# A nanobody against an NTF2 family protein

The target is a nuclear transport factor 2 (NTF2) family protein from Actinomycetota, possibly one domain of it. The binder is a 119-residue nanobody.

Target: MSTRETVDRFLDALGRLEEHEEVDPLVELFADDVRVDTATATDALRGSDGARKLWQEDRELFRSVSSEFRNQVVEGDVAILEWQRTAEGQDGGDLSHPGVTVLEVDGDRIARFAVYFDAARLHVRKPG

Starting design: EVQLVESGGGVVQPGGSLRLSCAASGSIFSIGSAAWYRQAPGKQRELVALIGALGSIRSADSVKGRFTISRVNAKDTVYLQMNSLRPEDTALYYCYMRIFQGDSWNKYWGQGTLVTVSS

This is the structural model for those sequences.
Amino acid sequence: MSTRETVDRFLDALGRLEEHEEVDPLVELFADDVRVDTATATDALRGSDGARKLWQEDRELFRSVSSEFRNQVVEGDVAILEWQRTAEGQDGGDLSHPGVTVLEVDGDRIARFAVYFDAARLHVRKPG
Amino acid sequence: EVQLVESGGGVVQPGGSLRLSCAASGSIFSIGSAAWYRQAPGKQRELVALIGALGSIRSADSVKGRFTISRVNAKDTVYLQMNSLRPEDTALYYCYMRIFQGDSWNKYWGQGTLVTVSS
Repeated sequence: MSTRETVDRFLDALGRLEEHEEVDPLVELFADDVRVDTATATDALRGSDGARKLWQEDRELFRSVSSEFRNQVVEGDVAILEWQRTAEGQDGGDLSHPGVTVLEVDGDRIARFAVYFDAARLHVRKPG
Repeated sequence: EVQLVESGGGVVQPGGSLRLSCAASGSIFSIGSAAWYRQAPGKQRELVALIGALGSIRSADSVKGRFTISRVNAKDTVYLQMNSLRPEDTALYYCYMRIFQGDSWNKYWGQGTLVTVSS
């Protein structure tokens, strides 16, 4: 399976998570020892079991969420995915912000998932 | 069994800075989302900032640009860096976490740490 094919499966699985709260298709794409990095944490999350639990919890933060992808670049075993996320929080407040996801693919599995965005540009509104 | 311990509160002059810490202790499998809430006398508890396990950040408009939430997963600790403090920020600040334990997600609150910004 090519890196492009793995990326396409990731995008489909992400859509299922966002639209239907189906976490399993996404987690099944991750290597057992996947590394998850974020711009807002200093340590990586590791392991597919941990990732499953955290992706489930993350989806539960939002009443609705949608990601639109703009640029997608695949070179070798690395993909760079530019997106705009729009979401409505369960506890109030909406957000809309751009970001970038990096996927490092090993065979047909994602070995590293990283997400980066500028938190200072987030639009967060507490309903009054 | 699980306890959240806040620290870092205190008295500071307007324009000053404080850094709040919240550490989770006990038998936990993983920490999901975490947040800081605050409650001033006579007011309802309000969200200050939230950080998701995968890096989502949400902040109240009143603190945007001044407060920064972060986490260190290896230490099970969440921080709130509070800059450019104002008298209106005076409140009891509570740590909140969703923690996976056993086979379910549970909600935990700290006891609170007091922040006083004296004019």

Nothing here is measured: every structure is modelled, and every judgment of binding comes from a prediction. Numbering runs sequentially along each chain, without an antibody scheme. Swaps always refer to the binder, and each step starts from the template, the best design so far.

The starting design leans on CDR2. Its L54 packs against target L54, W55 and D58, its I57 touches target L122, and its R58 forms a salt bridge with target D91. S33 in CDR1 hydrogen-bonds to target E57, while R98, F100 and W105 in CDR3 cover the helix bearing target K53 and E57.

## CDR2 between helix and sheet

Step 1 is A53→M/L54→V. A53 grazes target T38, L54 and E57, and binder L54 rests on the target helix. If these swaps go ahead, the template is predicted to remain the better binder. The variant has no reliable placement. Methionine may crowd its site, or valine may reach too little of the helix.

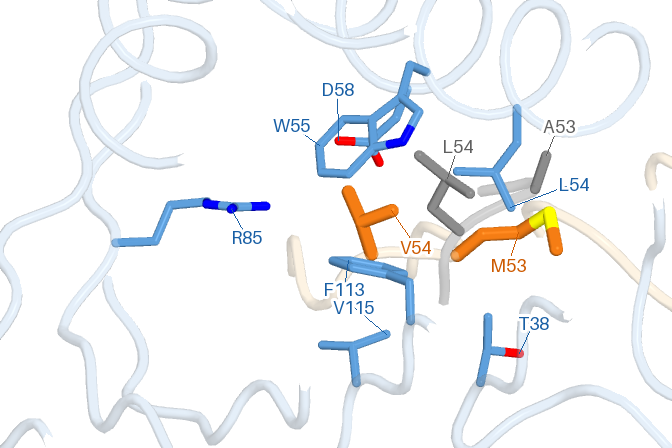
A53→M/L54→V near target T38, L54, W55 and D58, with old side chains gray, new ones orange and target residues blue. In every panel, a dashed line is a polar contact in that particular model; the text counts only contacts that most of the models share.

Step 2 is G32→E/S56→R/R58→L. G32 brushes target E57, and S56 touches target F62 and hydrogen-bonds to R85. R58 pairs with target D91 and contacts L61, G89 and L95. For predicted binding, the combination is detrimental, and the model cannot settle on a complex. Each swap is a plausible cause: one puts an acid near target E57, another puts a base near R85, and the third removes a salt bridge.

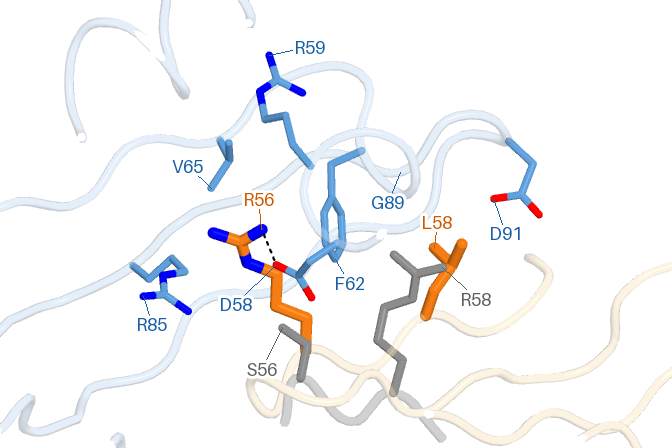
S56→R/R58→L near target F62, R85, G89 and D91.

Step 3 is A53→D alone, replacing the methyl group beside target T38, L54 and E57. Modelled binding deteriorates versus the template, with no dependable pose. Aspartate would sit close to acidic target E57 and D58. Together with step 1, this suggests a site suited to something small and uncharged.

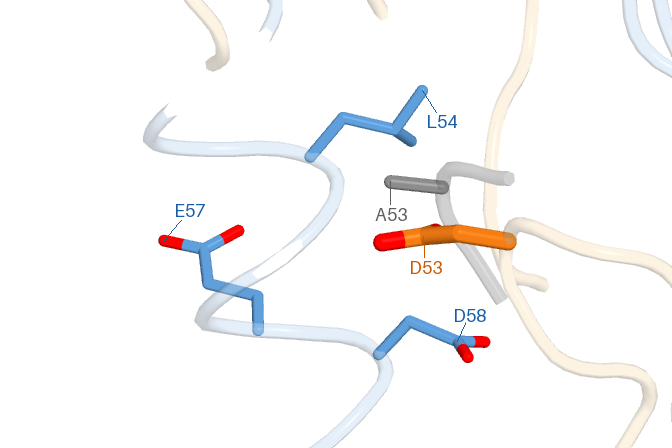
A53→D beside target L54, E57 and D58.

Step 4 is I57→L, where isoleucine touches only target L122. With this swap, the binder is expected to hold the target more avidly, and the variant becomes the template. L57 packs on target F117, A119 and L122, and its backbone hydrogen-bonds to H97. Framework T68 also meets target A120. Leucine branches farther from the backbone than isoleucine, which probably helps it fit this hydrophobic patch.

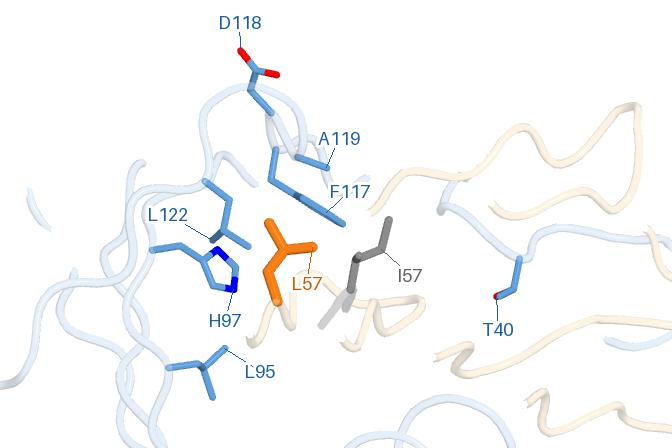
I57→L among target H97, F117, A119 and L122.

Step 5 is L57→T, at the leucine now lying on target F117, A119 and L122. Against the template, it is predicted to leave a far poorer binder, with no convincing docking. Threonine is shorter, more polar and branched like isoleucine, so it likely covers the patch badly.

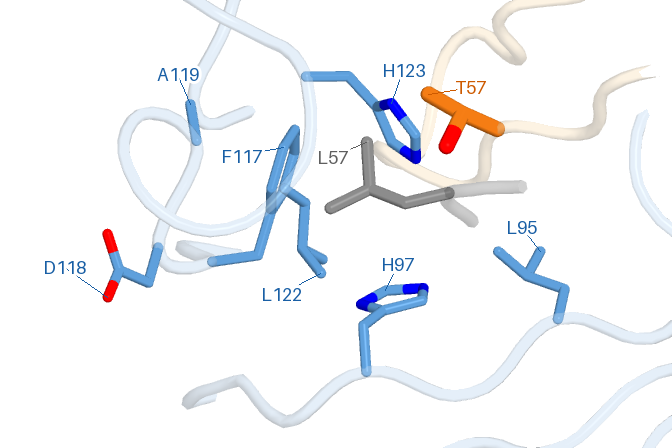
L57→T facing target F117, A119 and L122.

Step 6 is L54→I/G55→Q/S56→H. Binder L54 packs on target T38, L54, W55 and D58, and its backbone bonds to R85. The G55 backbone bonds to target H97, while S56 contacts target D58 and F62. If these swaps go ahead, the template is outperformed in the prediction, so all three carry forward.

The pose shifts, and all three new residues make backbone hydrogen bonds to target D58. I54 keeps the helix packing, Q55 reaches target F62 and R85, and H56 lies on target L61 and F62. Binder G52, A53 and R71 gain contacts with target T40 and A41, while R58 leaves target G89 and L95, and T68 leaves A120. Anchoring around D58 may explain the gain, but no single swap can be credited.

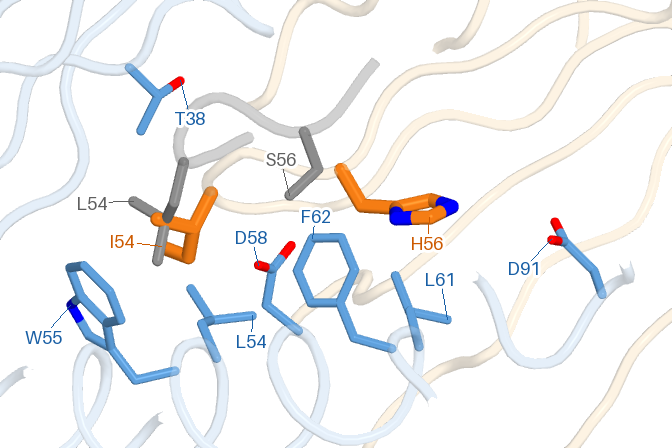
L54→I/S56→H around target L54, W55, D58, L61 and F62.

## The helix face at K53 and E57, and its neighbors

Step 7 is F100→Q, where the CDR3 ring packs on target K53. For predicted binding, this is strongly detrimental. Glutamine hardly reaches the lysine, and binder G52 and L57 lose contacts with target T40 and F117, respectively. The ring probably offers a broad surface for the lysine's hydrocarbon stem and steadies the whole pose.

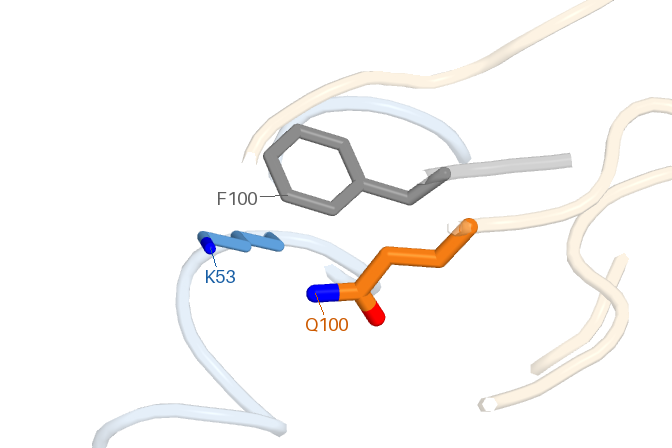
F100→Q beside target K53.

Step 8 is S33→W/I51→L/I54→T. S33 hydrogen-bonds to target E57 and touches L61, I51 rests on target T40, and I54 sits on target L54, W55 and D58. Computed binding falls far below the template's, and no trustworthy pose emerges. Tryptophan may be too bulky for the serine's place, or threonine too polar for the isoleucine's, though the effects cannot be separated.

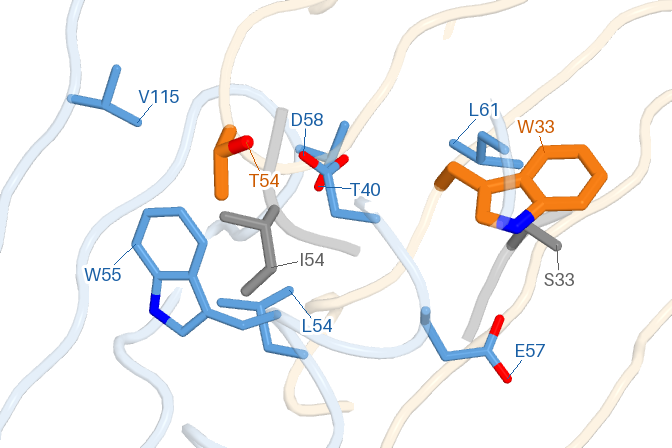
S33→W/I54→T near target L54, W55, E57, D58 and L61.

Step 9 is S33→R/L57→Q/R98→K. S33 and R98 both engage target E57, and L57 covers target F117, A119 and L122. With these swaps, the binder is expected to bind far less avidly. Its position on the target becomes uncertain. A polar residue at 57 echoes step 5, but the large residue at 33 or the change at 98 could also contribute.

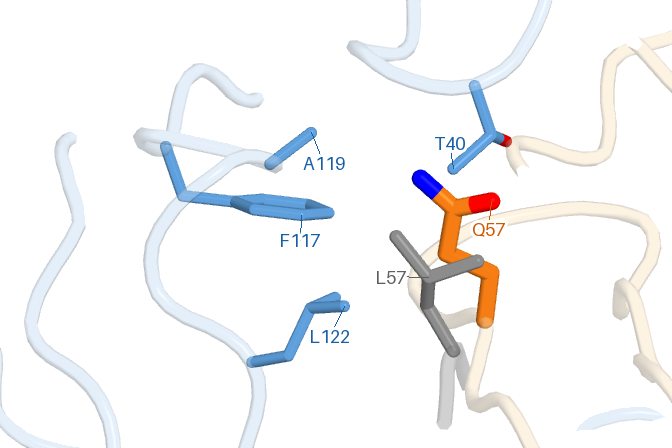
L57→Q facing target F117, A119 and L122.

Step 10 is F29→S, at a CDR1 ring that packs on target K53. Against the template, it is predicted to leave a better binder, and it is kept. Serine only skims K53, and binder A53 loses its backbone bond to target T40. The contacts do not explain the gain, but this ring appears dispensable in a way that F100 does not.

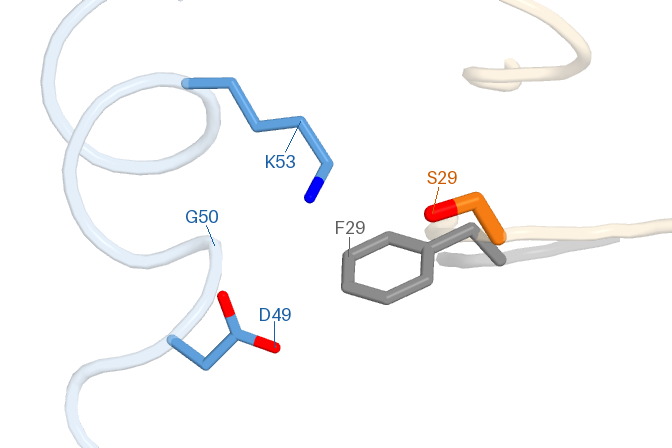
F29→S near target D49, G50 and K53.

Step 11 is L50→G/F100→A. L50 lightly touches target L61, and F100 lies on target K53. If this pair goes ahead, the template stays by far the better predicted binder. The variant finds no secure pose. Losing the ring fits step 7, although glycine at 50 may also loosen the base of CDR2.

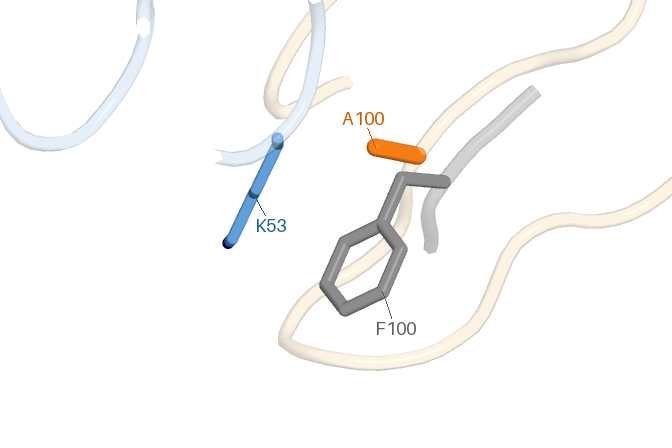
F100→A beside target K53.

Step 12 is S59→V/W105→L. The S59 backbone bonds to target H123, and W105 packs on target K53 and E57. For predicted binding, the pair is beneficial and joins the template. V59 has no lasting contact, and L105 just grazes target E57. However, F100 spreads onto target L54 and E57, and the G102 backbone bonds to target K53. Removing the tryptophan may let CDR3 settle closer, though neither swap is tested alone.

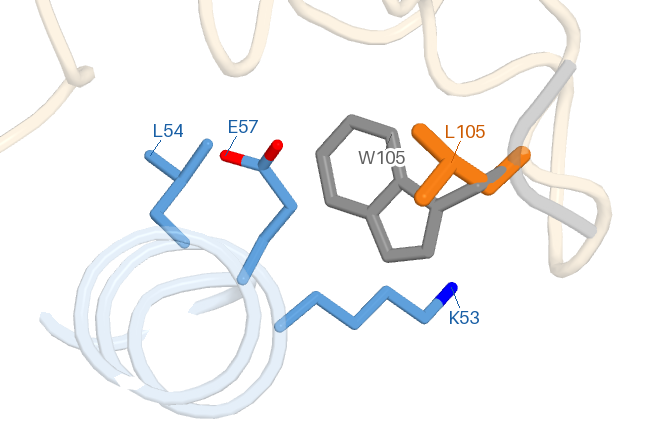
W105→L near target K53, L54 and E57.

## Around the acidic pair E57 and D58

Step 13 is H56→K/R98→I. H56 packs on target L61 and F62 with a backbone bond to D58, and R98 forms a salt bridge with target E57. Modelled binding deteriorates sharply versus the template, leaving no credible complex. Lysine may replace the flat histidine ring poorly, or isoleucine may not suit position 98.

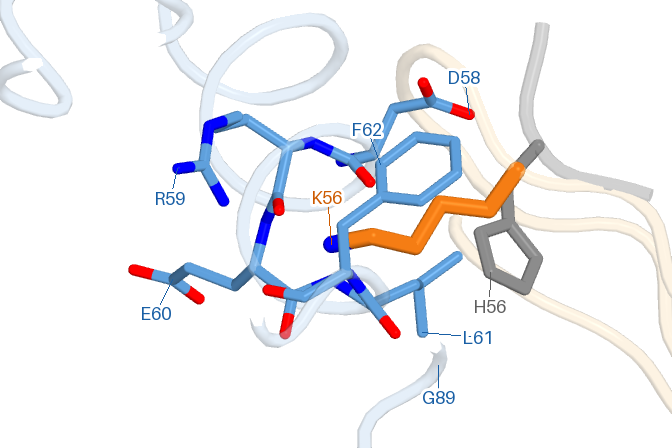
H56→K overlaid on the template's pose, near target D58, L61 and F62.

Step 14 is I51→G/R98→E. I51 rests on target T40, and R98 pairs with target E57. With these swaps, the binder is expected to bind more avidly, and both carry forward.

G51 scarcely touches T40, and E98 puts a negative charge near target E57, which by itself should be unfavorable. Elsewhere, I54 gains a backbone bond to target A39, and framework K64 and N73 reach target A120 and D43, respectively. Binder L57 and V72 lose contacts with target T40 and T42. Glycine may let CDR2 reseat, but this is not isolated. The salt bridge is evidently dispensable here, which makes H56→K the likelier suspect in step 13.

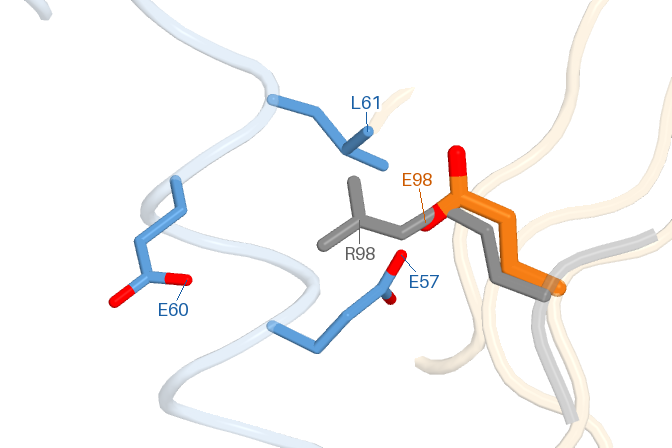
R98→E near target E57, E60 and L61.

Step 15 is I54→L/G102→P. I54 packs on the target helix with backbone bonds to A39 and D58, and the G102 backbone bonds to target K53. Against the template, the pair is predicted to leave a far poorer binder, so it is dropped.

Binder L54 adds target F113 to its packing and Q55 reaches target V115, but the backbone bonds at 54 disappear and P102 has no stable contact. Binder S33, A53 and N73 also lose contacts. The extra packing seemingly fails to offset the lost hydrogen bonds, and proline may distort CDR3. Either swap could be responsible.

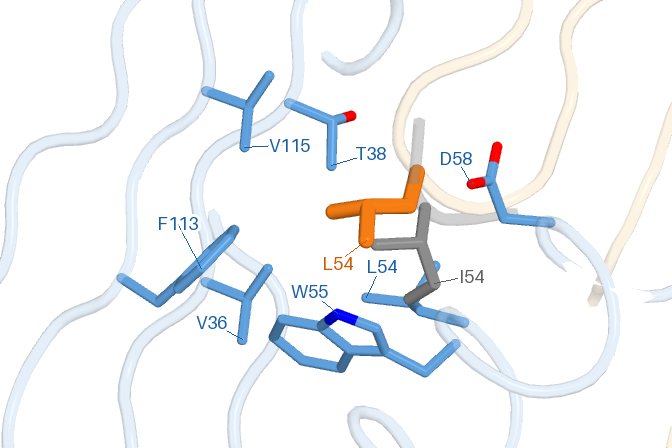
I54→L among target L54, W55, D58, F113 and V115.

## The whole interface

The best design comes from step 14 and carries F29→S/I51→G/L54→I/G55→Q/S56→H/I57→L/S59→V/R98→E/W105→L. It is predicted to bind far better than the start, with a confidently modelled interface.

Final design: EVQLVESGGGVVQPGGSLRLSCAASGSISSIGSAAWYRQAPGKQRELVALGGAIQHLRVADSVKGRFTISRVNAKDTVYLQMNSLRPEDTALYYCYMEIFQGDSLNKYWGQGTLVTVSS

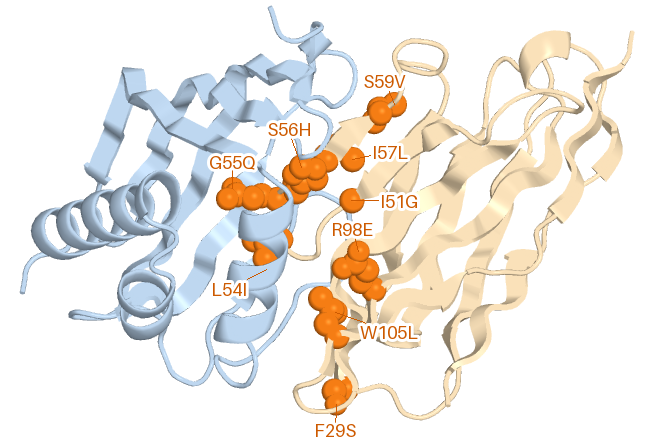
The final complex, with the target pale blue, the binder pale orange and side chains that differ from the start as orange spheres.

The predictions favor a CDR2 whose backbone, from 53 to 56, hydrogen-bonds to target D58. That stretch carries a small alanine at 53, isoleucine at 54 against target L54 and W55, glutamine at 55 toward R85, and histidine at 56 over L61 and F62. The last three are supported only as a group. Single swaps give the clearest preferences: leucine at 57 for target F117, A119 and L122, a phenylalanine ring at 100 for target K53, and serine over phenylalanine at 29.

Around this core, S33 bonds to target E57, R58 pairs with target D91, and G102 and D103 engage target K53. Framework K64 meets target A120 and L122, while R71, N73 and A74 line the target loop from T40 to L45.

The predictions disfavor an acid at 53 and polar replacements at 57 or 100. Bulk at 33, lysine at 56 and proline at 102 are also suspect, though each appears only alongside other swaps. Neither tryptophan at 105 nor a salt bridge from 98 appears necessary.